User: The target is a PIN domain-containing protein, with this sequence: MNPVLLDTHAWVWATFESRRLSPLARAALSTAESVCLSAISFYEITRKAALGQWPEMVDRLGELPALLVEQQGREIALDGVACRLAGTLAWDHRDPFDRIIAAVALTTAMPLVSADPAFDALRGPYPAFTRLW

The starting nanobody, numbered sequentially along its chain, is: EVQLVESGGGVVQPGGSLRLSCAASGFTFRLFGMSWVRQAPGKGPEWVSWISSSGSKTFYADSVKGRFTISRDNSKNTLYLQMNSLRPEDTALYYCARDTALKGLIDPGYSSQGTLVTVSS

Predicted complex (target, then binder):
């Protein structure tokens, strides 16, 4: 019914290796009104591939973002409000990609599909935040 | 356009073996995990096996574990299913599918017509 936001790994798995998704994540994606991905996830993939930190994605870079379009997914552009929130989240998690993705989830009021339980700490200061996994 | 063409089915006695092939075109085969699915007469689809894009990880339904082996050759854009120790309950239409969890990429046309396996004495 409602749109969902995927974090970067969840989108990669949903696209290329869906057996790695949890049953809950799979159900959420199959029933979502739309599937959304932050533009920052394309940067995260390409940057980590270029740095040698995500070698299995090196051969997949030419498919982005066209695969999201084929999936009928929505790319969420970054704006200054989301970026400012990301920088100031009440969350001691240091990964800038995760902070931006969390801020996008909060500013768009979408549940986040993510395997990373570190996001659960956001529910304290941000009670409406939801992680699906 | 995504195309998947299955072959290798046939009639075989219980305990026999068959090897199924799935030729893929219209997408970058090596980037996607792949599955075999079967549909017995009068039943809904049953997932059989899955293989990761590189071929390094595999999963099997309990009903076929130890008897079936999934493999792929990314240089030939081909997926395989080796079926040993076949039983009458393995009788079904077998087809391959590109593995995705996103409904925009769920394309029934890419799971082709399948190849029929009949196990009977």
């Amino acid at each position: 019914m409602n749109p969902v936001l995927l974090d970067t790994h969840a989108w990669v798995w949903a696209t290329f290796e869906s057996r790695r998704l949890s049953p809950l994540a799979r159900a959420a994606l199959s029933t979502a009104e739309s599937v959304c991905l932050s533009a920052i996830s394309f940067y995260e993939i390409t940057r980590k591939a270029a740095l040698g930190q995500w070698p299995e994605m090196v051969d997949r870079l030419g498919e982005l973002p066209a695969l999201l379009v084929e999936q009928q997914g929505r790319e969420i552009a970054l704006d200054g409000v989301a970026c400012r929130l990301a920088g100031t989240l009440a969350w001691d998690h240091r990964d800038p990609f995760d902070r931006i993705i969390a801020a996008v989830a909060l500013t768009t009021a979408m549940p986040l599909v993510s395997a990373d339980p570190a996001f659960d700490a956001l529910r304290g200061p941000y009670p409406a935040f939801t992680r699906l996994w | 356009e995504v195309q998947l063409v299955e072959s290798g089915g046939g009639v075989v006695q219980p305990g026999g073996s068959l090897r199924l092939s799935c030729a893929a075109s219209g997408f970058t085969f090596r980037l996607f995990g792949m599955s075999w699915v079967r549909q017995a007469p009068g039943k809904g689809p049953e997932w059989v096996s899955w293989i990761s894009s590189s071929g390094s990880k595999t999963f099997y339904a309990d009903s076929v574990k130890g008897r079936f082996t999934i493999s792929r050759d990314n240089s030939k854009n081909t997926l395989y299913l080796q079926m040993n120790s076949l039983r009458p309950e393995d009788t079904a239409l077998y087809y391959c599918a590109r593995d995705t969890a996103l409904k925009g990429l769920i394309d029934p046309g890419y799971s082709s017509q399948g190849t029929l396996v009949t196990v009977s004495s």

All structures and binding effects here are predictions from modelled interfaces, not measurements.

What does Ser53Ile do to the binder?

Expert: It is expected to reduce affinity. Ser53, in the binder's CDR2 loop, hydrogen bonds to the target's Glu17 and Arg60. Isoleucine has no hydroxyl to offer these charged partners, which probably explains the loss, although the variant has no reliable pose to confirm it. Ser53 stays.

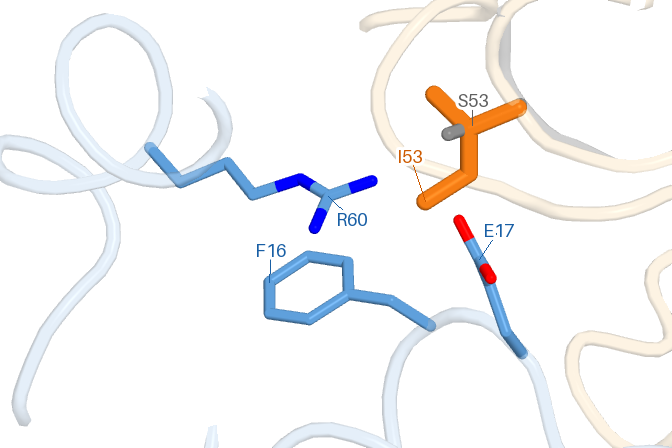
Ser53Ile is overlaid on the earlier design's pose, with the old side chain in gray, the new one in orange, and target residues Phe16, Glu17 and Arg60 in blue. In every panel, a dashed line is a polar contact in that particular model; the text follows the consensus of the predictions, so the two can differ.

User: What about Asp99Gln?

Expert: This swap is expected to hurt, so it is dropped. Asp99, at the start of CDR3, rests against the target's Ser18 and hydrogen bonds to both its side chain and its backbone. Glutamine is longer and uncharged, so it may be unable to reproduce that arrangement. How the variant would sit on the target is uncertain.

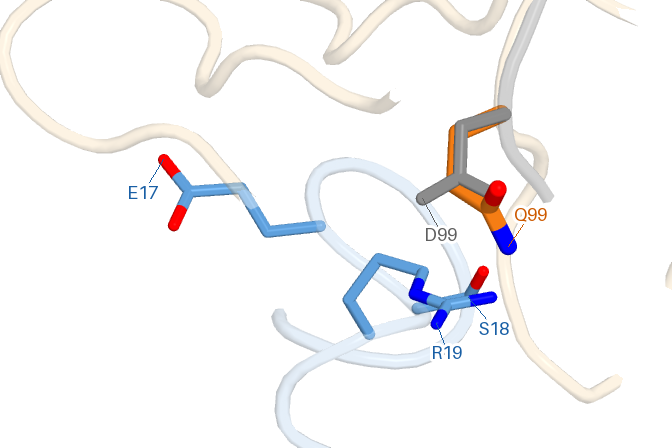
Asp99Gln is overlaid on the earlier design's pose beside target residues Glu17, Ser18 and Arg19.

User: And Asp99Ala?

Expert: Alanine is expected to reduce affinity too. No dependable binding geometry emerges, but a methyl group cannot make aspartate's hydrogen bonds to the target's Ser18. With both a longer and a shorter residue faring worse, the carboxylate itself seems to matter. The starting sequence remains the working design.

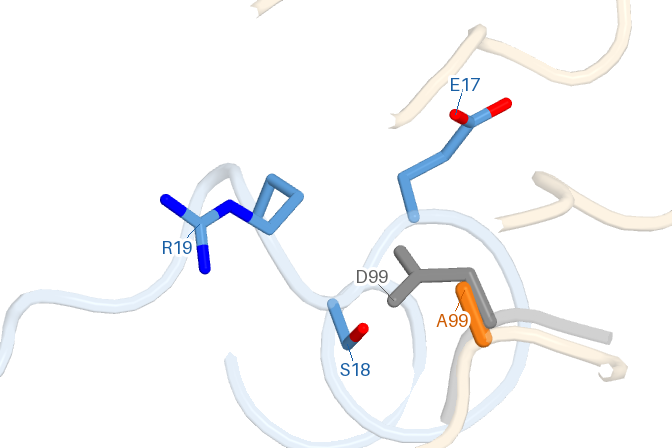
Asp99Ala is shown with target residues Glu17, Ser18 and Arg19.

User: How does Leu102Ile fare?

Expert: It is expected to enhance affinity, and it enters the working design. In CDR3, Leu102 lies against the target's Ala14, Leu29, Val35 and Gln71, a largely nonpolar patch where helices meet a strand. Isoleucine keeps these contacts except for Leu29. Elsewhere, binder Phe32 gains contact with target Leu67, and binder Phe59 with target Arg19, while Asp99 loses its hydrogen bond to the target's Ser18 backbone.

Isoleucine is similarly hydrophobic but branches closer to the backbone, which may seat the loop in a way that suits the wider interface.

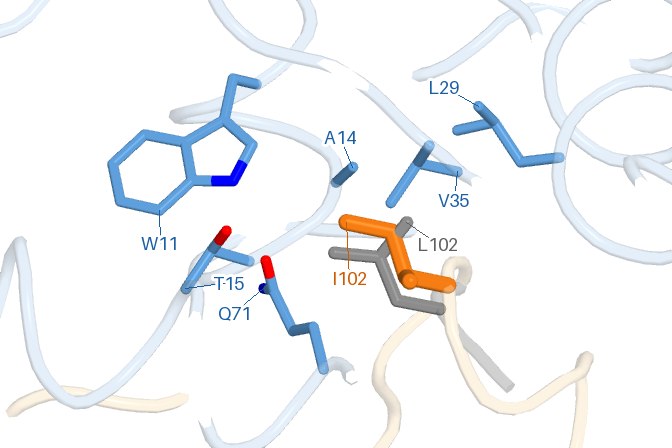
Leu102Ile is shown among target residues Trp11, Ala14, Thr15, Leu29, Val35 and Gln71.

User: What happens with Phe32Lys?

Expert: That variant is expected to reduce affinity sharply. Phe32, in CDR1, nestles against Phe16 and Leu67, hydrophobic residues on the target's helices. Lysine removes the aromatic surface and brings a charge that would be costly to bury there. This is a likely cause, though the variant cannot be placed with confidence. Phe32 is kept.

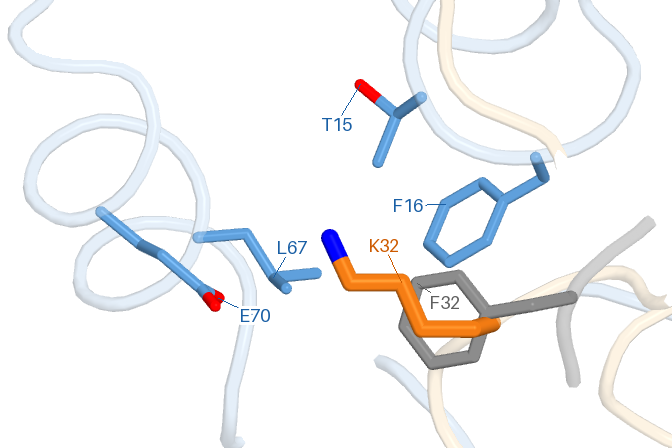
Phe32Lys appears with target residues Thr15, Phe16, Leu67 and Glu70.

User: What does Thr100Asp do?

Expert: It is expected to help. In the working design, Thr100 of CDR3 only grazes the target's Ala14, Thr15 and Ser18. Aspartate instead lies against the target's Gln71 and hydrogen bonds to it, a natural pairing of a carboxylate with an amide. Binder Asp99 also recovers its bond to the Ser18 backbone.

There is a cost at the target's Phe16, which loses its contact with binder Leu31 and its backbone hydrogen bond with binder Gly33. The gains apparently outweigh this, and the working design now carries Thr100Asp/Leu102Ile.

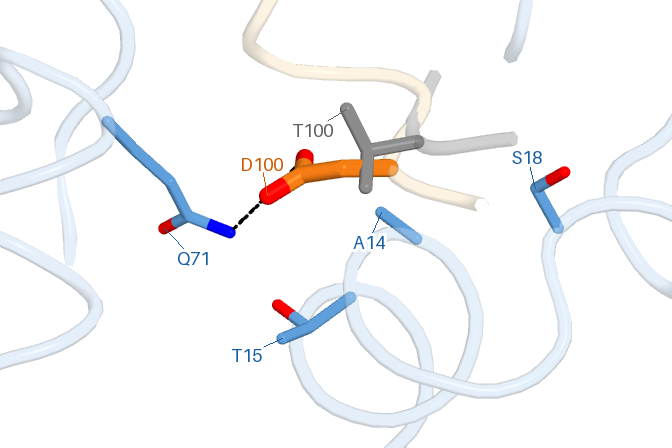
Thr100Asp is shown with target residues Ala14, Thr15, Ser18 and Gln71.

User: How about Asp99Tyr?

Expert: Tyrosine is expected to hurt badly, and it is not adopted. Asp99 fits closely against the target's Ser18, bonding to its side chain and backbone. Tyrosine has a hydroxyl, but at the far end of a bulky ring, where it is probably of little use to so near a partner. The modelling yields no trustworthy pose for this variant.

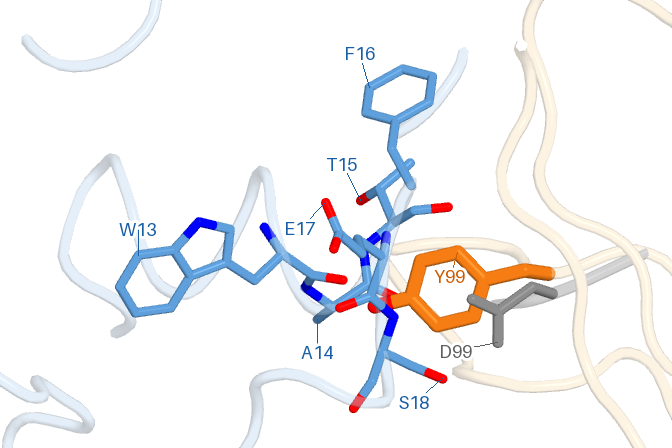
Asp99Tyr is overlaid on the earlier design's pose beside the target stretch from Trp13 to Ser18.

User: What if Ile102Leu puts the original residue back?

Expert: The reversal is expected to reduce affinity. Leucine touches the target's Ala14, Val35 and Gln71 just as isoleucine does, and it adds Leu6, so the contacts alone do not explain the result. Isoleucine is favored both with and without Asp100, which suggests a preference for its shape. It stays in the working design.

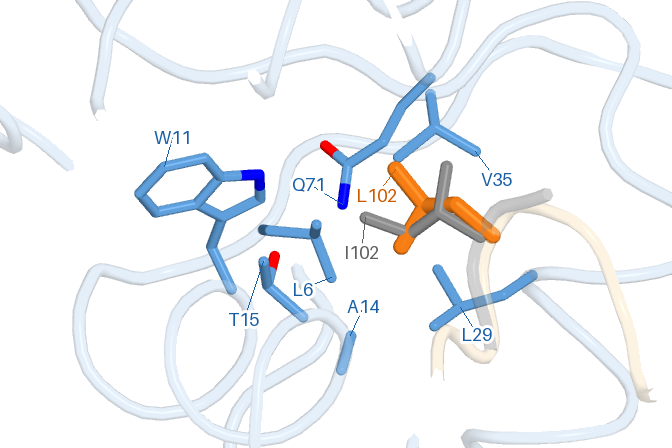
Ile102Leu is shown among target residues including Leu6, Ala14, Val35 and Gln71.

User: What is the prediction for Asp99Leu?

Expert: It is expected to reduce affinity by a wide margin. Leucine branches much as aspartate does, but its nonpolar side chain cannot hydrogen bond to the target's Ser18. Its own contacts are unclear, since no convincing complex is predicted. Together with glutamine, alanine and tyrosine, it points to a need for a short, negatively charged side chain, and Asp99 is retained.

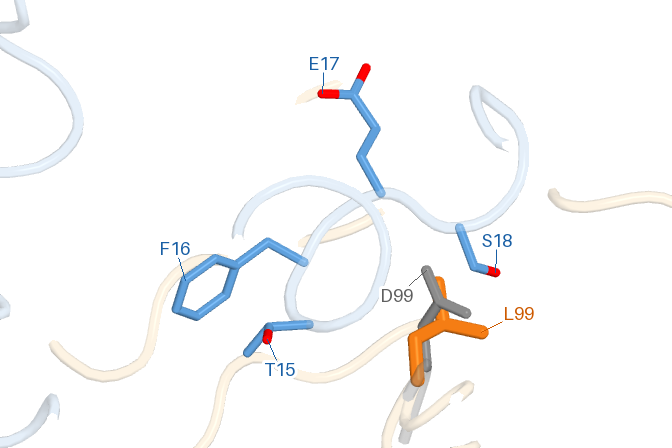
Asp99Leu appears with target residues Thr15, Phe16, Glu17 and Ser18.

User: And Asp100Leu?

Expert: This swap is expected to hurt. Leucine gives up aspartate's hydrogen bond and packing with the target's Gln71 and leans on Thr15 instead. Binder Arg30 gains packing against target Asp59, and binder Gly33 regains its backbone bond with target Phe16, but these do not seem to make up for the lost polar link. The working design keeps Asp100.

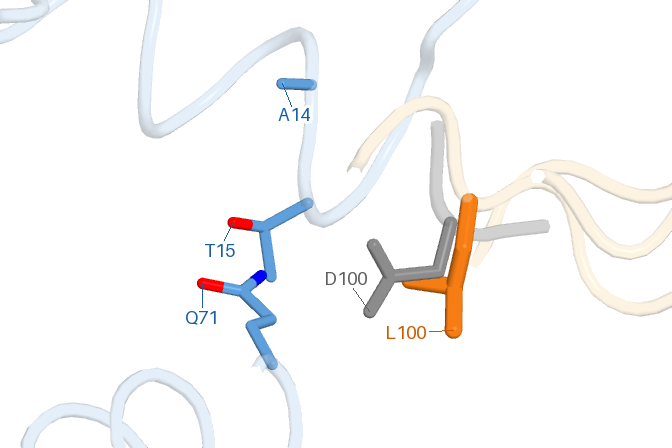
Asp100Leu is shown with target residues Ala14, Thr15 and Gln71.

User: What comes of Ile102Ser?

Expert: Serine is expected to reduce affinity greatly, so Ile102 stays. Isoleucine covers the target's Ala14, Val35 and Gln71, and a small polar residue would probably leave that patch poorly filled. The variant's placement is uncertain, but the result fits a site that favors hydrophobic bulk.

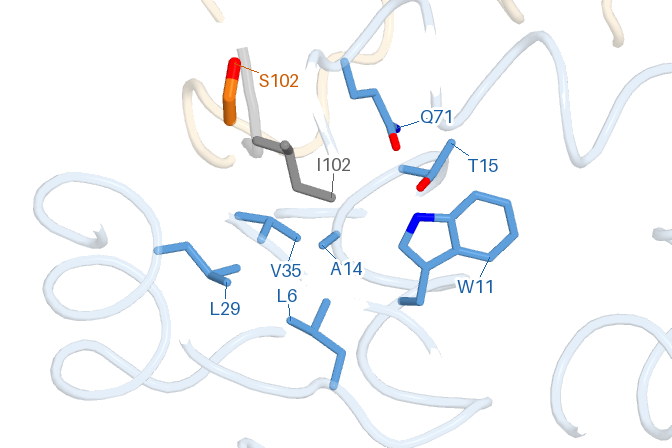
Ile102Ser is shown among target residues including Trp11, Ala14, Leu29, Val35 and Gln71.

User: How does Gly33Phe turn out?

Expert: It is expected to hurt a great deal. Gly33, in CDR1, only brushes the target's Phe16 in the working design. The new ring does pack against Phe16, but the binder shifts on the target. Binder Thr28 and Phe32 pick up contacts with target Glu70, while binder Arg30 loses its salt bridge to target Asp59, and binder Leu31 no longer packs against Asp59 or Arg60.

The likely reading is that there is no room for a large side chain without displacing its neighbors. Glycine is kept.

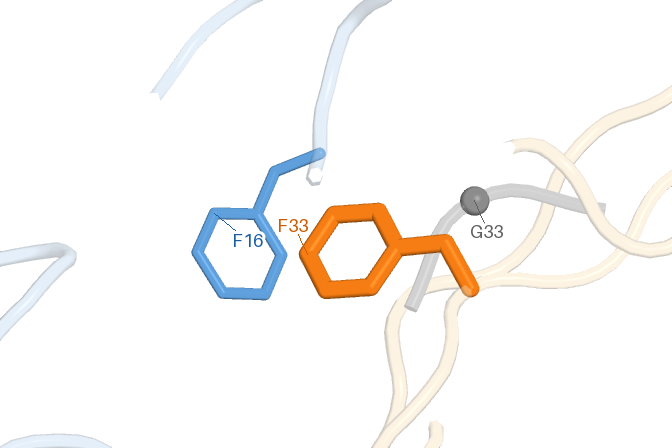
Gly33Phe is shown beside the target's Phe16.

User: What about Leu31Arg?

Expert: Arginine here is expected to reduce affinity substantially. Leu31, also in CDR1, lies along the target helix bearing Asp59, Arg60 and Glu63, and its backbone hydrogen bonds to Arg60. Arginine forms a salt bridge with Glu63 but loses the Asp59 and Arg60 contacts, and binder Lys103 comes away from target Gln71.

An added charge pair seems a poor trade for leucine's fit, perhaps more so with the target's positive Arg60 nearby. The working design is unchanged.

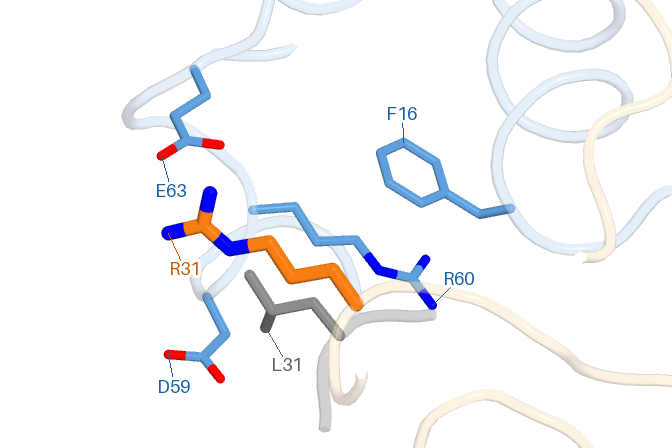
Leu31Arg appears with target residues Phe16, Asp59, Arg60 and Glu63.

User: What does Pro108Leu do?

Expert: It is expected to enhance affinity, and it joins the working design. Neither proline nor leucine at this position, late in CDR3, makes lasting contact with the target, so the effect appears indirect. Binder Gly33 regains its backbone bond with target Phe16, and binder Ser53 gains backbone and side-chain hydrogen bonds to target Glu17. In exchange, Leu31 loses contact with the target's Glu63, and Asp99 loses its bond to the target's Ser18 backbone.

Removing proline's constraint may let the loop settle differently, though the contacts do not establish a mechanism.

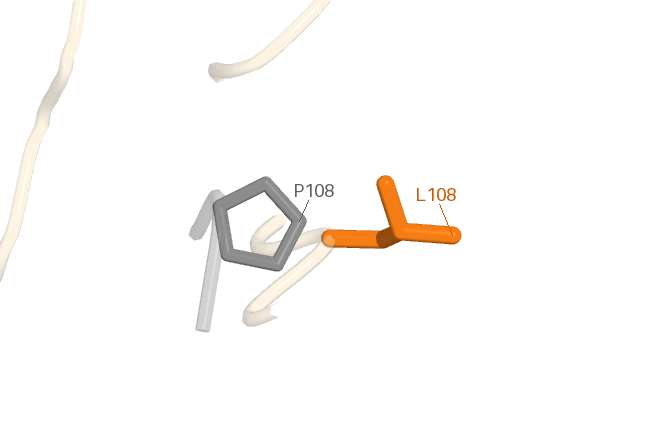
Pro108Leu is shown with no target residue near enough to be drawn.

User: And Asp100Ser?

Expert: That swap is expected to hurt severely, and it is set aside. Serine loses the hydrogen bond and packing with the target's Gln71 and merely skims Ala14 and Ser18. Next door, binder Asp99 loses the bond from its own backbone to target Ser18, as well as a salt bridge with target Arg26. Threonine, leucine and serine all trail aspartate at position 100, plausibly because none engages Gln71 as it does.

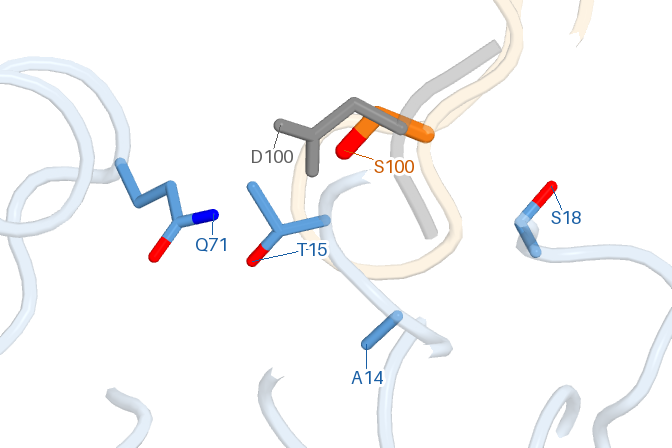
Asp100Ser is shown with target residues Ala14, Thr15, Ser18 and Gln71.

User: Which design comes out best overall?

Expert: The one carrying Thr100Asp/Leu102Ile/Pro108Leu. Together these swaps are expected to enhance affinity greatly over the starting nanobody, and the interface is predicted with confidence.

Its sequence is: EVQLVESGGGVVQPGGSLRLSCAASGFTFRLFGMSWVRQAPGKGPEWVSWISSSGSKTFYADSVKGRFTISRDNSKNTLYLQMNSLRPEDTALYYCARDDAIKGLIDLGYSSQGTLVTVSS

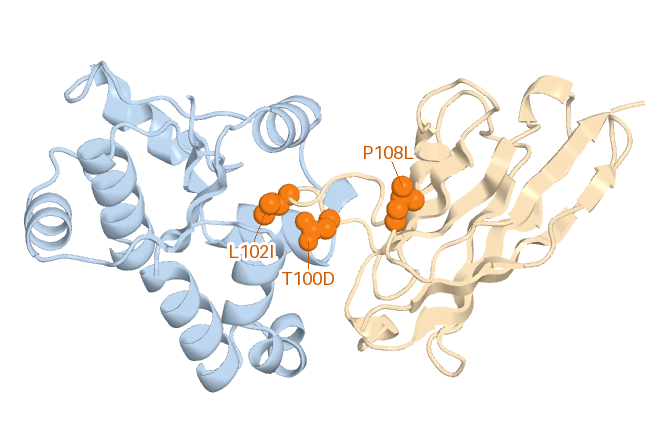
The whole final complex is shown with the target in pale blue, the binder in pale orange, and the side chains that differ from the start as orange spheres.

User: What does this target want from a binder?

Expert: In CDR3, the predictions favor short acidic side chains followed by a hydrophobic anchor. Binder Asp99 hydrogen bonds to target Ser18 and forms salt bridges with Arg19 and Arg26, while Asp100 engages target Gln71. Ala101 pairs backbone to backbone with target Ala14, and Ile102 covers the patch around Ala14 and Val35. Away from the contact surface, leucine is preferred to proline at 108.

In CDR1, they favor Leu31 against the target's Asp59 and Arg60, Phe32 on its Phe16 and Leu67, and glycine at 33, whose backbone bonds to Phe16. In CDR2, the small, polar Ser53 suits the target's Glu17 and Arg60. The modelled interface also includes salt bridges from binder Arg30 and Arg98 to target Asp59 and Glu70, respectively, and binder Trp47, Trp50 and Phe59 against target Arg19, though no swap tests these.

The predictions argue against replacing either aspartate, putting a nonpolar residue such as isoleucine at 53, adding positive charge at 31 or 32, adding bulk at 33, or making 102 small and polar. They also give little reason to pursue a new salt bridge or ring contact when it costs the fit already in place.